How do you grip a surface where greasy side chains sit among charges? That is the problem posed by this site on a DUF2513 domain-containing protein from Oceanithermus sp. Its strands and loops mix tryptophan, leucine and valine with acids and bases, and a binder that displaces water from the first group risks stripping it from the second.

The target sequence is: MELDWELFNSILKRVESMPPGDWLQLDDPLEVEHALLLRDGGLVELLDVSTHDGKAVVIKRLTLQGHNYLNHIRNETVYRKLKEYVAQSGGRFAFDVILALAKKYALGLMS

The starting design, a 65-residue minibinder, is: MSRRRRRRLKRQVKIYLIIIQDYAEENNIEIPEELYEKVRKSSSPEEALEILKKYLKKLREARRQ

Every structure here, and every gain, loss or tie, is computed rather than measured.

At the start, the binder's first helix makes most of the contacts. Its Ile15, Ile18 and Ile19 cover a patch that includes target Trp23, Val49 and Val58. On one side, binder Arg11 and Gln12 meet target Asp27 and Gln25; on the other, binder Asp22 and Glu26 pair with target Lys60. Each step modifies the running best, which is initially this design.

What does Asp22Ser do to binding? It weakens predicted binding sharply. Binder Asp22 rests against target Leu47 and forms a salt bridge with target Lys60. Serine keeps the first contact but loses the second, and a new contact between binder Arg60 and target Trp23 does not make up for it. The likely cost is leaving that lysine with less negative charge nearby.

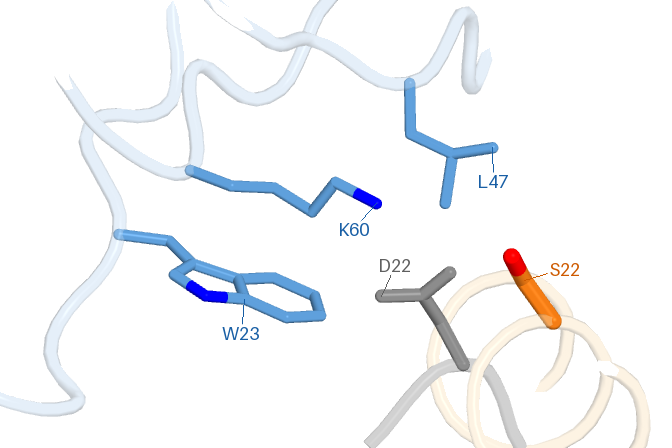
Asp22Ser beside target Trp23, Leu47 and Lys60, with the old side chain gray, the new one orange and the target's residues blue. Only one of the repeated predictions is pictured each time, with dashes for its possible hydrogen bonds; the text counts only contacts that most of the models share.

Does Gln12His + Ile19Trp weaken or strengthen binding to the target? It is predicted to weaken it greatly. Binder Gln12 ordinarily hydrogen-bonds to target Gln25, while binder Ile19 nestles against target Trp23 and Val58. The variant cannot be placed reliably, so its contacts are unknown. Tryptophan may be too bulky here, but either substitution could be responsible.

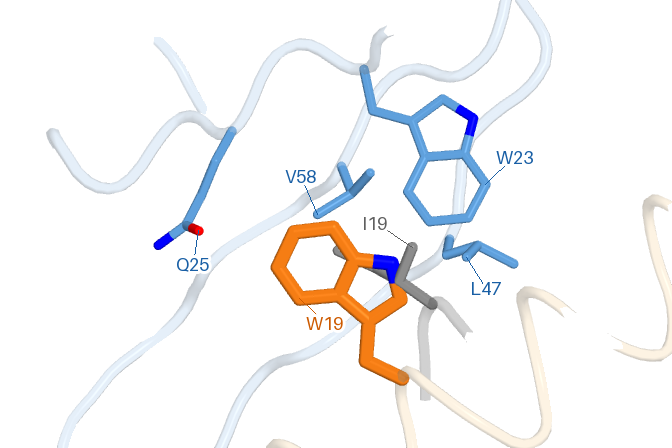
Ile19Trp, with the variant laid onto the earlier design's pose, among target Trp23, Gln25, Leu47 and Val58.

Does Arg11Asn + Tyr23Met give better affinity than the running best has? No, the predicted affinity is poorer. Binder Arg11 forms a salt bridge with target Asp27 and a hydrogen bond to the backbone of target Lys55; the shorter, neutral asparagine trades both for a hydrogen bond to target Thr51. Binder Tyr23 has no lasting contact, and methionine only grazes target Gly21. The lost arginine looks the likelier cause, though the pair cannot prove it.

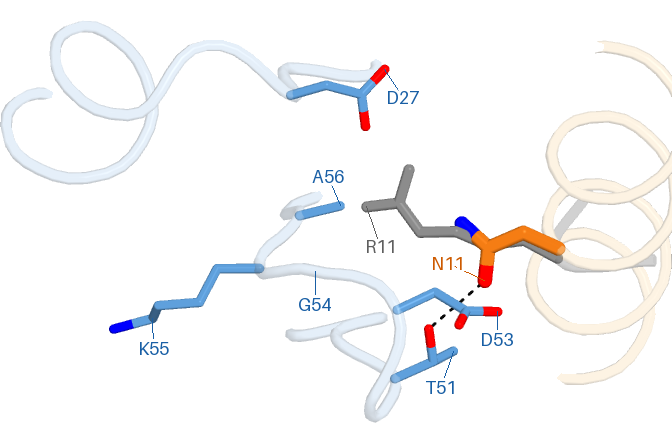
Arg11Asn near target Asp27, Thr51, Asp53 and Lys55.

Suppose Asp22Leu were present. Would this become a poorer binder? Yes, a poorer one in the prediction. Leucine still touches target Leu47 but cannot pair with target Lys60. Contacts also shift along the helix: binder Ile15 exchanges target Val49 for Ala56, and binder Ile19 loses target Trp23. Extra hydrophobic surface apparently does not replace the charge.

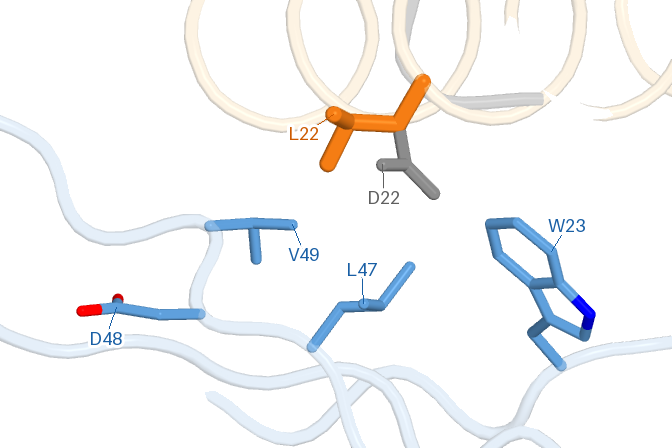
Asp22Leu, with the old binder laid onto the new pose, beside target Trp23, Leu47, Asp48 and Val49.

Imagine a version that differs from the running best only by Arg11Glu. How would its affinity compare? It is computed to be far lower. No dependable pose emerges, but the substitution puts an acid where arginine pairs with target Asp27. Repulsion is a plausible explanation, as is glutamate's inability to donate a hydrogen bond to the target's backbone.

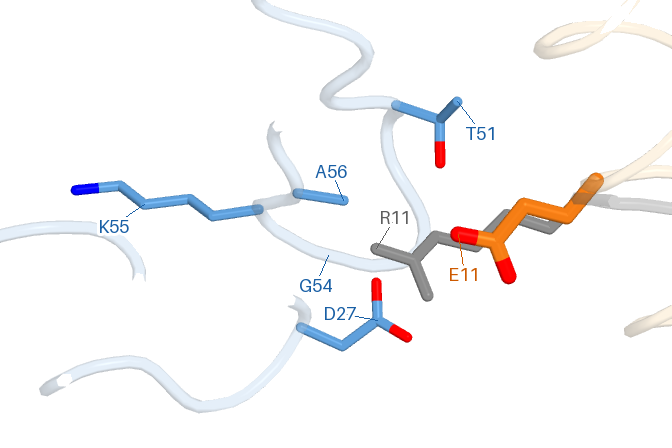
Arg11Glu with target Asp27, Thr51, Gly54, Lys55 and Ala56.

What does Arg60Asp do to binding? Nothing notable; predicted binding holds steady. Binder Arg60, on the third helix, lies against target Gly21 and hydrogen-bonds to its backbone. Aspartate makes no persistent contact, which suggests that this interaction contributes little. With nothing gained, arginine stays.

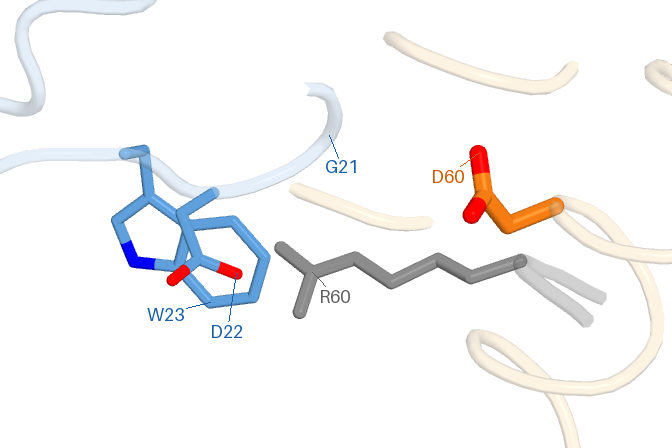
Arg60Asp next to target Gly21, Asp22 and Trp23.

Does Arg11Asn + Gln12Leu weaken or strengthen binding? It weakens modelled binding severely. The pair removes the side chains that bond to target Asp27, Lys55 and Gln25, and leucine has no polar group to offer in exchange. That may unmoor this end of the helix, although the new pose is too uncertain to show it.

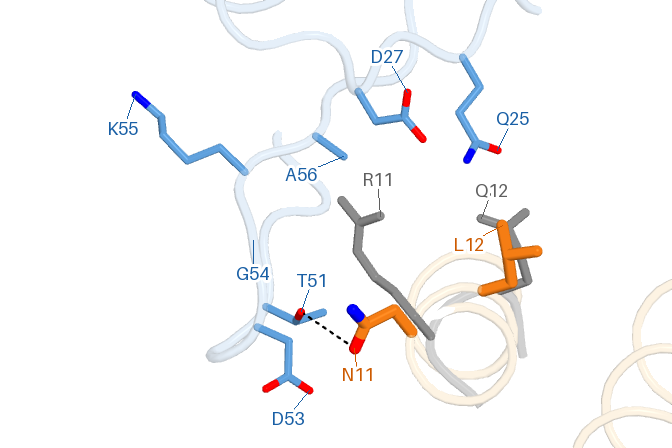
Arg11Asn + Gln12Leu near target Gln25, Asp27, Thr51 and Lys55.

Does Arg11Asn + Ile19Tyr improve on the running best's affinity? No, poorer affinity is expected. Asparagine now hydrogen-bonds to target Asp53 in place of the arginine's contacts. Tyrosine keeps target Trp23 and Val58 and also reaches Lys60. Broader packing does not save the pair, but the effect of tyrosine alone remains unknown.

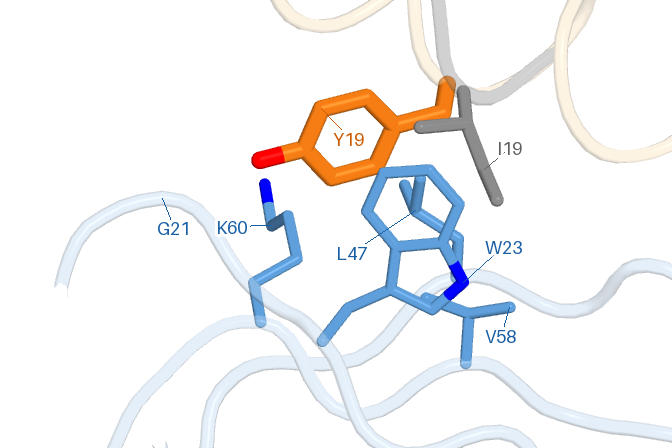
Ile19Tyr among target Trp23, Leu47, Val58 and Lys60.

Suppose Ile18Leu were present. Would binding suffer? No, it is predicted to be about as good as before. Both side chains sit against target Val49, which seems to accept either branching pattern in a hydrophobic neighbor of this size. The binder keeps Ile18.

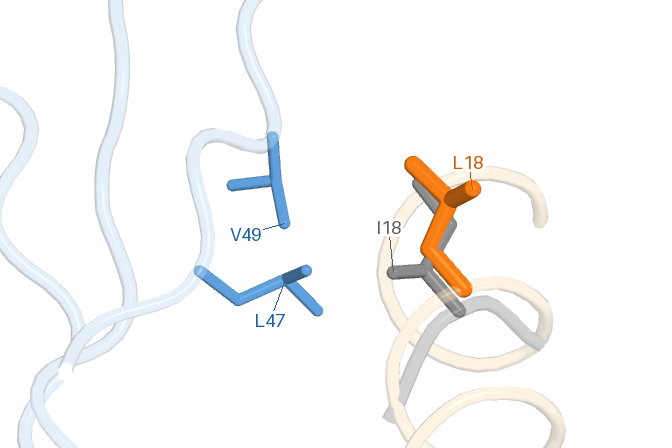
Ile18Leu beside target Leu47 and Val49.

Imagine changing only Gln12Asp + Tyr23Phe. How would affinity compare? The estimate is lower. Aspartate, shorter than glutamine, merely brushes target Gln25, and phenylalanine is as disengaged as the tyrosine it replaces. Elsewhere, binder Leu49 and Leu52 reach target Trp23 and binder Lys53 pairs with target Asp22, while binder Arg11 lets go of the target's Lys55 backbone. The lost hydrogen bonds may outweigh the additions.

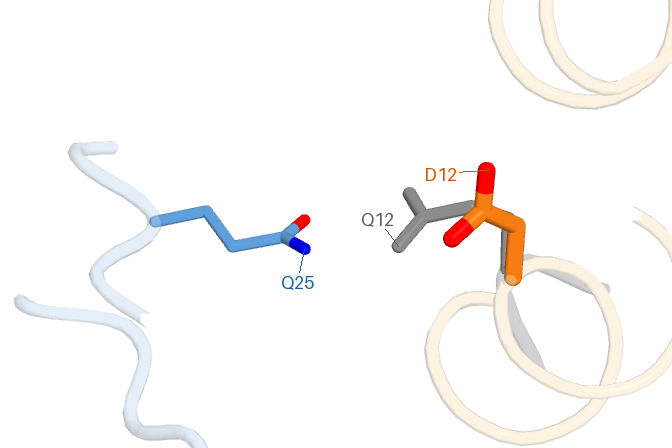
Gln12Asp with target Gln25.

What does Tyr23Asp do to binding? It strengthens predicted binding, and this variant becomes the running best. Neither residue at this first-helix position holds a stable contact with the target, so the contacts do not explain the gain. One possibility is longer-range attraction to target Lys60 and Arg61.

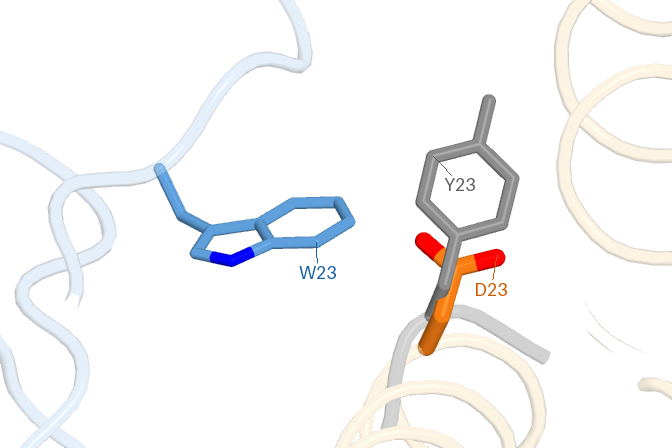
The binder's Tyr23Asp with target Trp23.

Does Glu26Thr weaken or strengthen binding? It weakens it, by the computed estimate. Binder Glu26 bridges to target Lys60 and Arg61, despite sitting near the like charge of target Glu45. Threonine engages none of them, and binder Ile19 slips off target Val58. Even with a new salt bridge from binder Lys14 to target Asp53, the long acid appears to be missed.

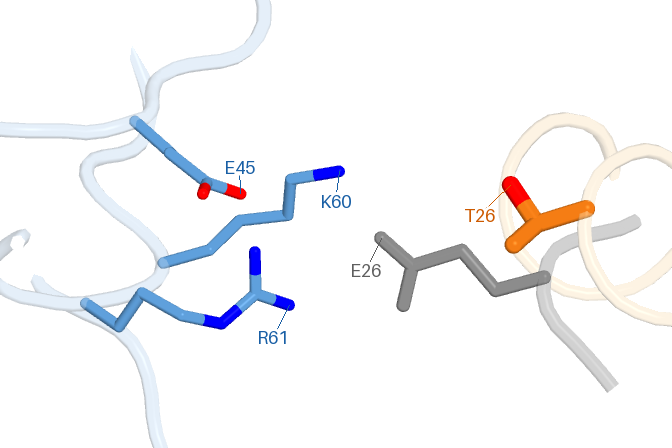
Glu26Thr near target Glu45, Lys60 and Arg61.

Does Gln12Met give better affinity than the running best has? No, modelled affinity falls. Methionine is roughly glutamine's size but lacks its amide, so the hydrogen bond to target Gln25 dwindles to a glancing touch. Binder Ile15 loses that same partner. This single substitution suggests that binder position 12 needs hydrogen bonding as well as reach.

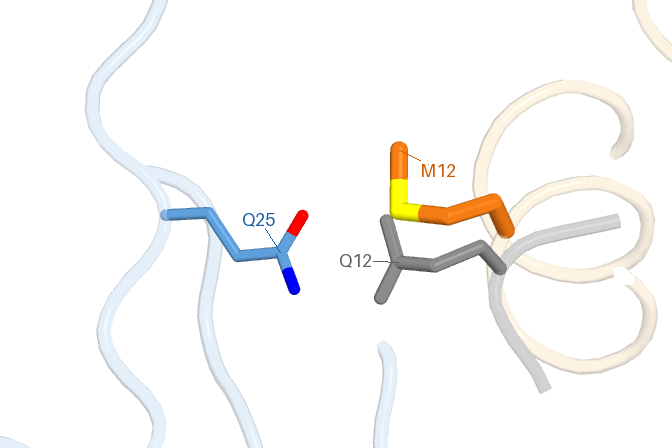
Gln12Met with target Gln25.

Suppose Ile15Val were present. Would this become a poorer binder? No, it is predicted to be a better one, and Val15 joins Asp23 in the running best. Isoleucine touches target Gln25 and Val49, whereas valine, one carbon smaller, meets target Trp23, Val49 and Val58. It may let the helix settle more snugly on the hydrophobic patch.

Its neighbors adjust too. Binder Arg11 leaves target Asp27 and Lys55 to hydrogen-bond with target Thr51 and the Gly54 backbone, while binder Lys14 loses its contact with that threonine. The arginine's original salt bridge is apparently dispensable.

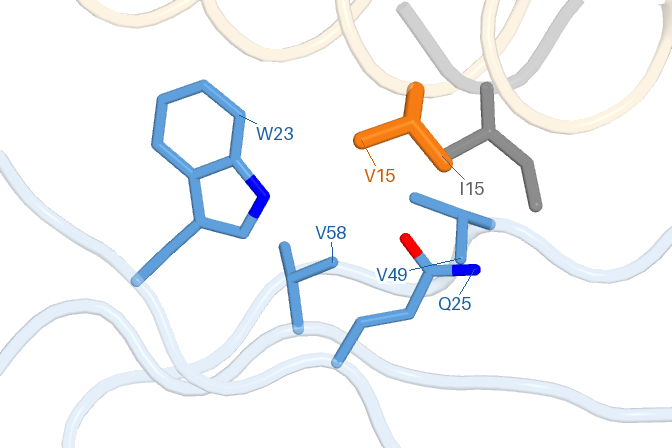
Ile15Val among target Trp23, Gln25, Val49 and Val58.

Imagine a version that differs from the running best only by Arg3Pro + Asp22Ser. How would its affinity compare? Predicted affinity is higher, and both substitutions are carried forward. Binder position 3, at the start of the first helix, has no sustained target contact before or after. Binder Ser22 stays against target Leu47 and replaces the salt bridge to target Lys60 with a hydrogen bond. Binder Asp23 now forms a salt bridge to that lysine, binder Ile19 leans on it, and binder Arg11 gains a hydrogen bond to the target's Val49 backbone.

The same serine is costly in the first step, when the binder has no Asp23. A reasonable inference is that the neighboring acid now takes over the charge pairing, although the binder's Pro3 and Val15 also differ and may contribute.

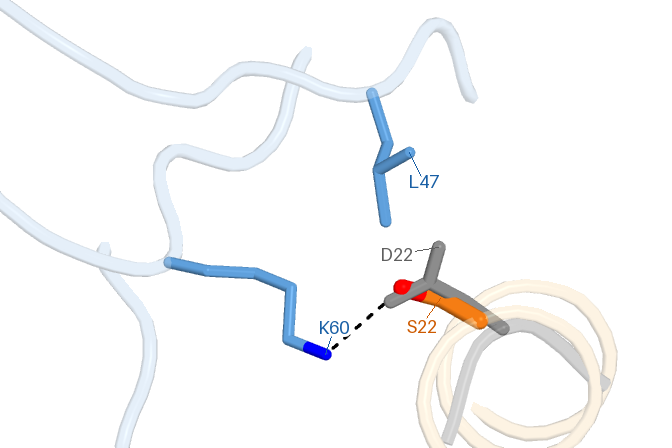
Asp22Ser beside target Leu47 and Lys60.

What does Lys14Arg + Ile19Val do to binding? It weakens predicted binding. Arginine keeps the lysine's hydrogen bond to the backbone of target Ser50 but moves its packing from target Val49 and Ser50 to Thr51. Valine retains target Trp23 and falls short of Lys60. Binder Arg7 also loses target Asp53, and binder Arg11 loses its bond to target Val49 and its packing against Thr51. Crowding at the loop, thinner packing at binder position 19, or both could be to blame.

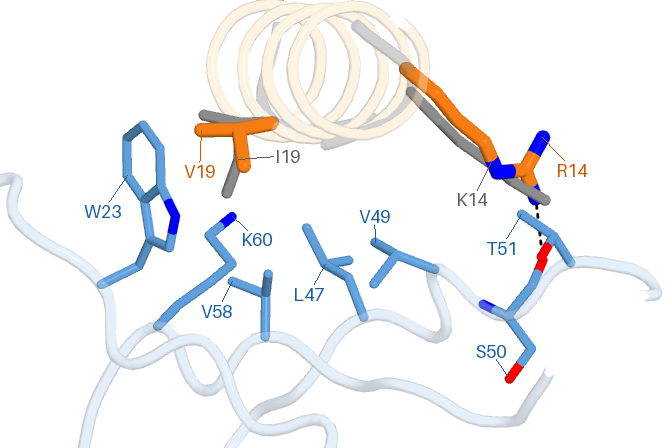
Lys14Arg + Ile19Val with target Trp23, Val49, Ser50, Thr51 and Lys60.

The best design overall carries Arg3Pro + Ile15Val + Asp22Ser + Tyr23Asp. It is predicted to bind far better than the start, with a confidently modelled interface.

Its sequence is: MSPRRRRRLKRQVKVYLIIIQSDAEENNIEIPEELYEKVRKSSSPEEALEILKKYLKKLREARRQ

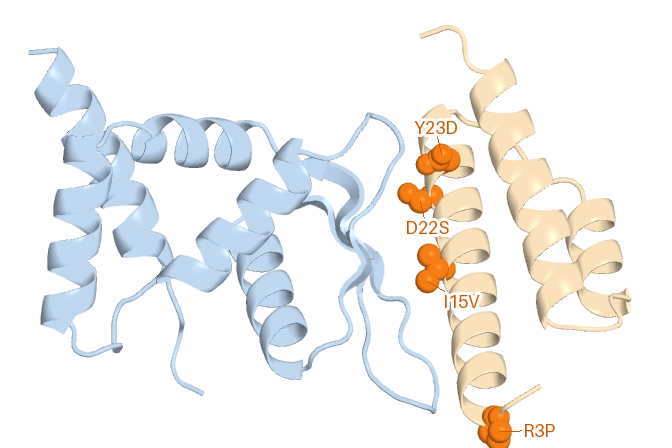
The whole final complex, with the target pale blue, the binder pale orange and the side chains that differ from the start as orange spheres.

For this target, the predictions favor a helix with a modestly sized hydrophobic center and polar flanks. In the center, binder Val15, Ile18 and Ile19 cover target Trp23, Leu47, Val49 and Val58. Valine beats isoleucine at binder position 15, and leucine is tolerated at 18. Larger and smaller replacements at 19 appear only in losing pairs, so isoleucine is the cautious choice.

On one flank, the predictions favor binder Arg11, a long hydrogen-bond donor for the target loop around Thr51, and binder Gln12, an amide for target Gln25. On the other, they favor acids for target Lys60 and Arg61: binder Glu26 plus an aspartate at 22 or 23, with Ser22 beside Asp23 in the best design. The changes to avoid are reversing the charge at binder position 11, giving up the amide at 12, and removing an acid that faces target Lys60 with no neighbor to take its place.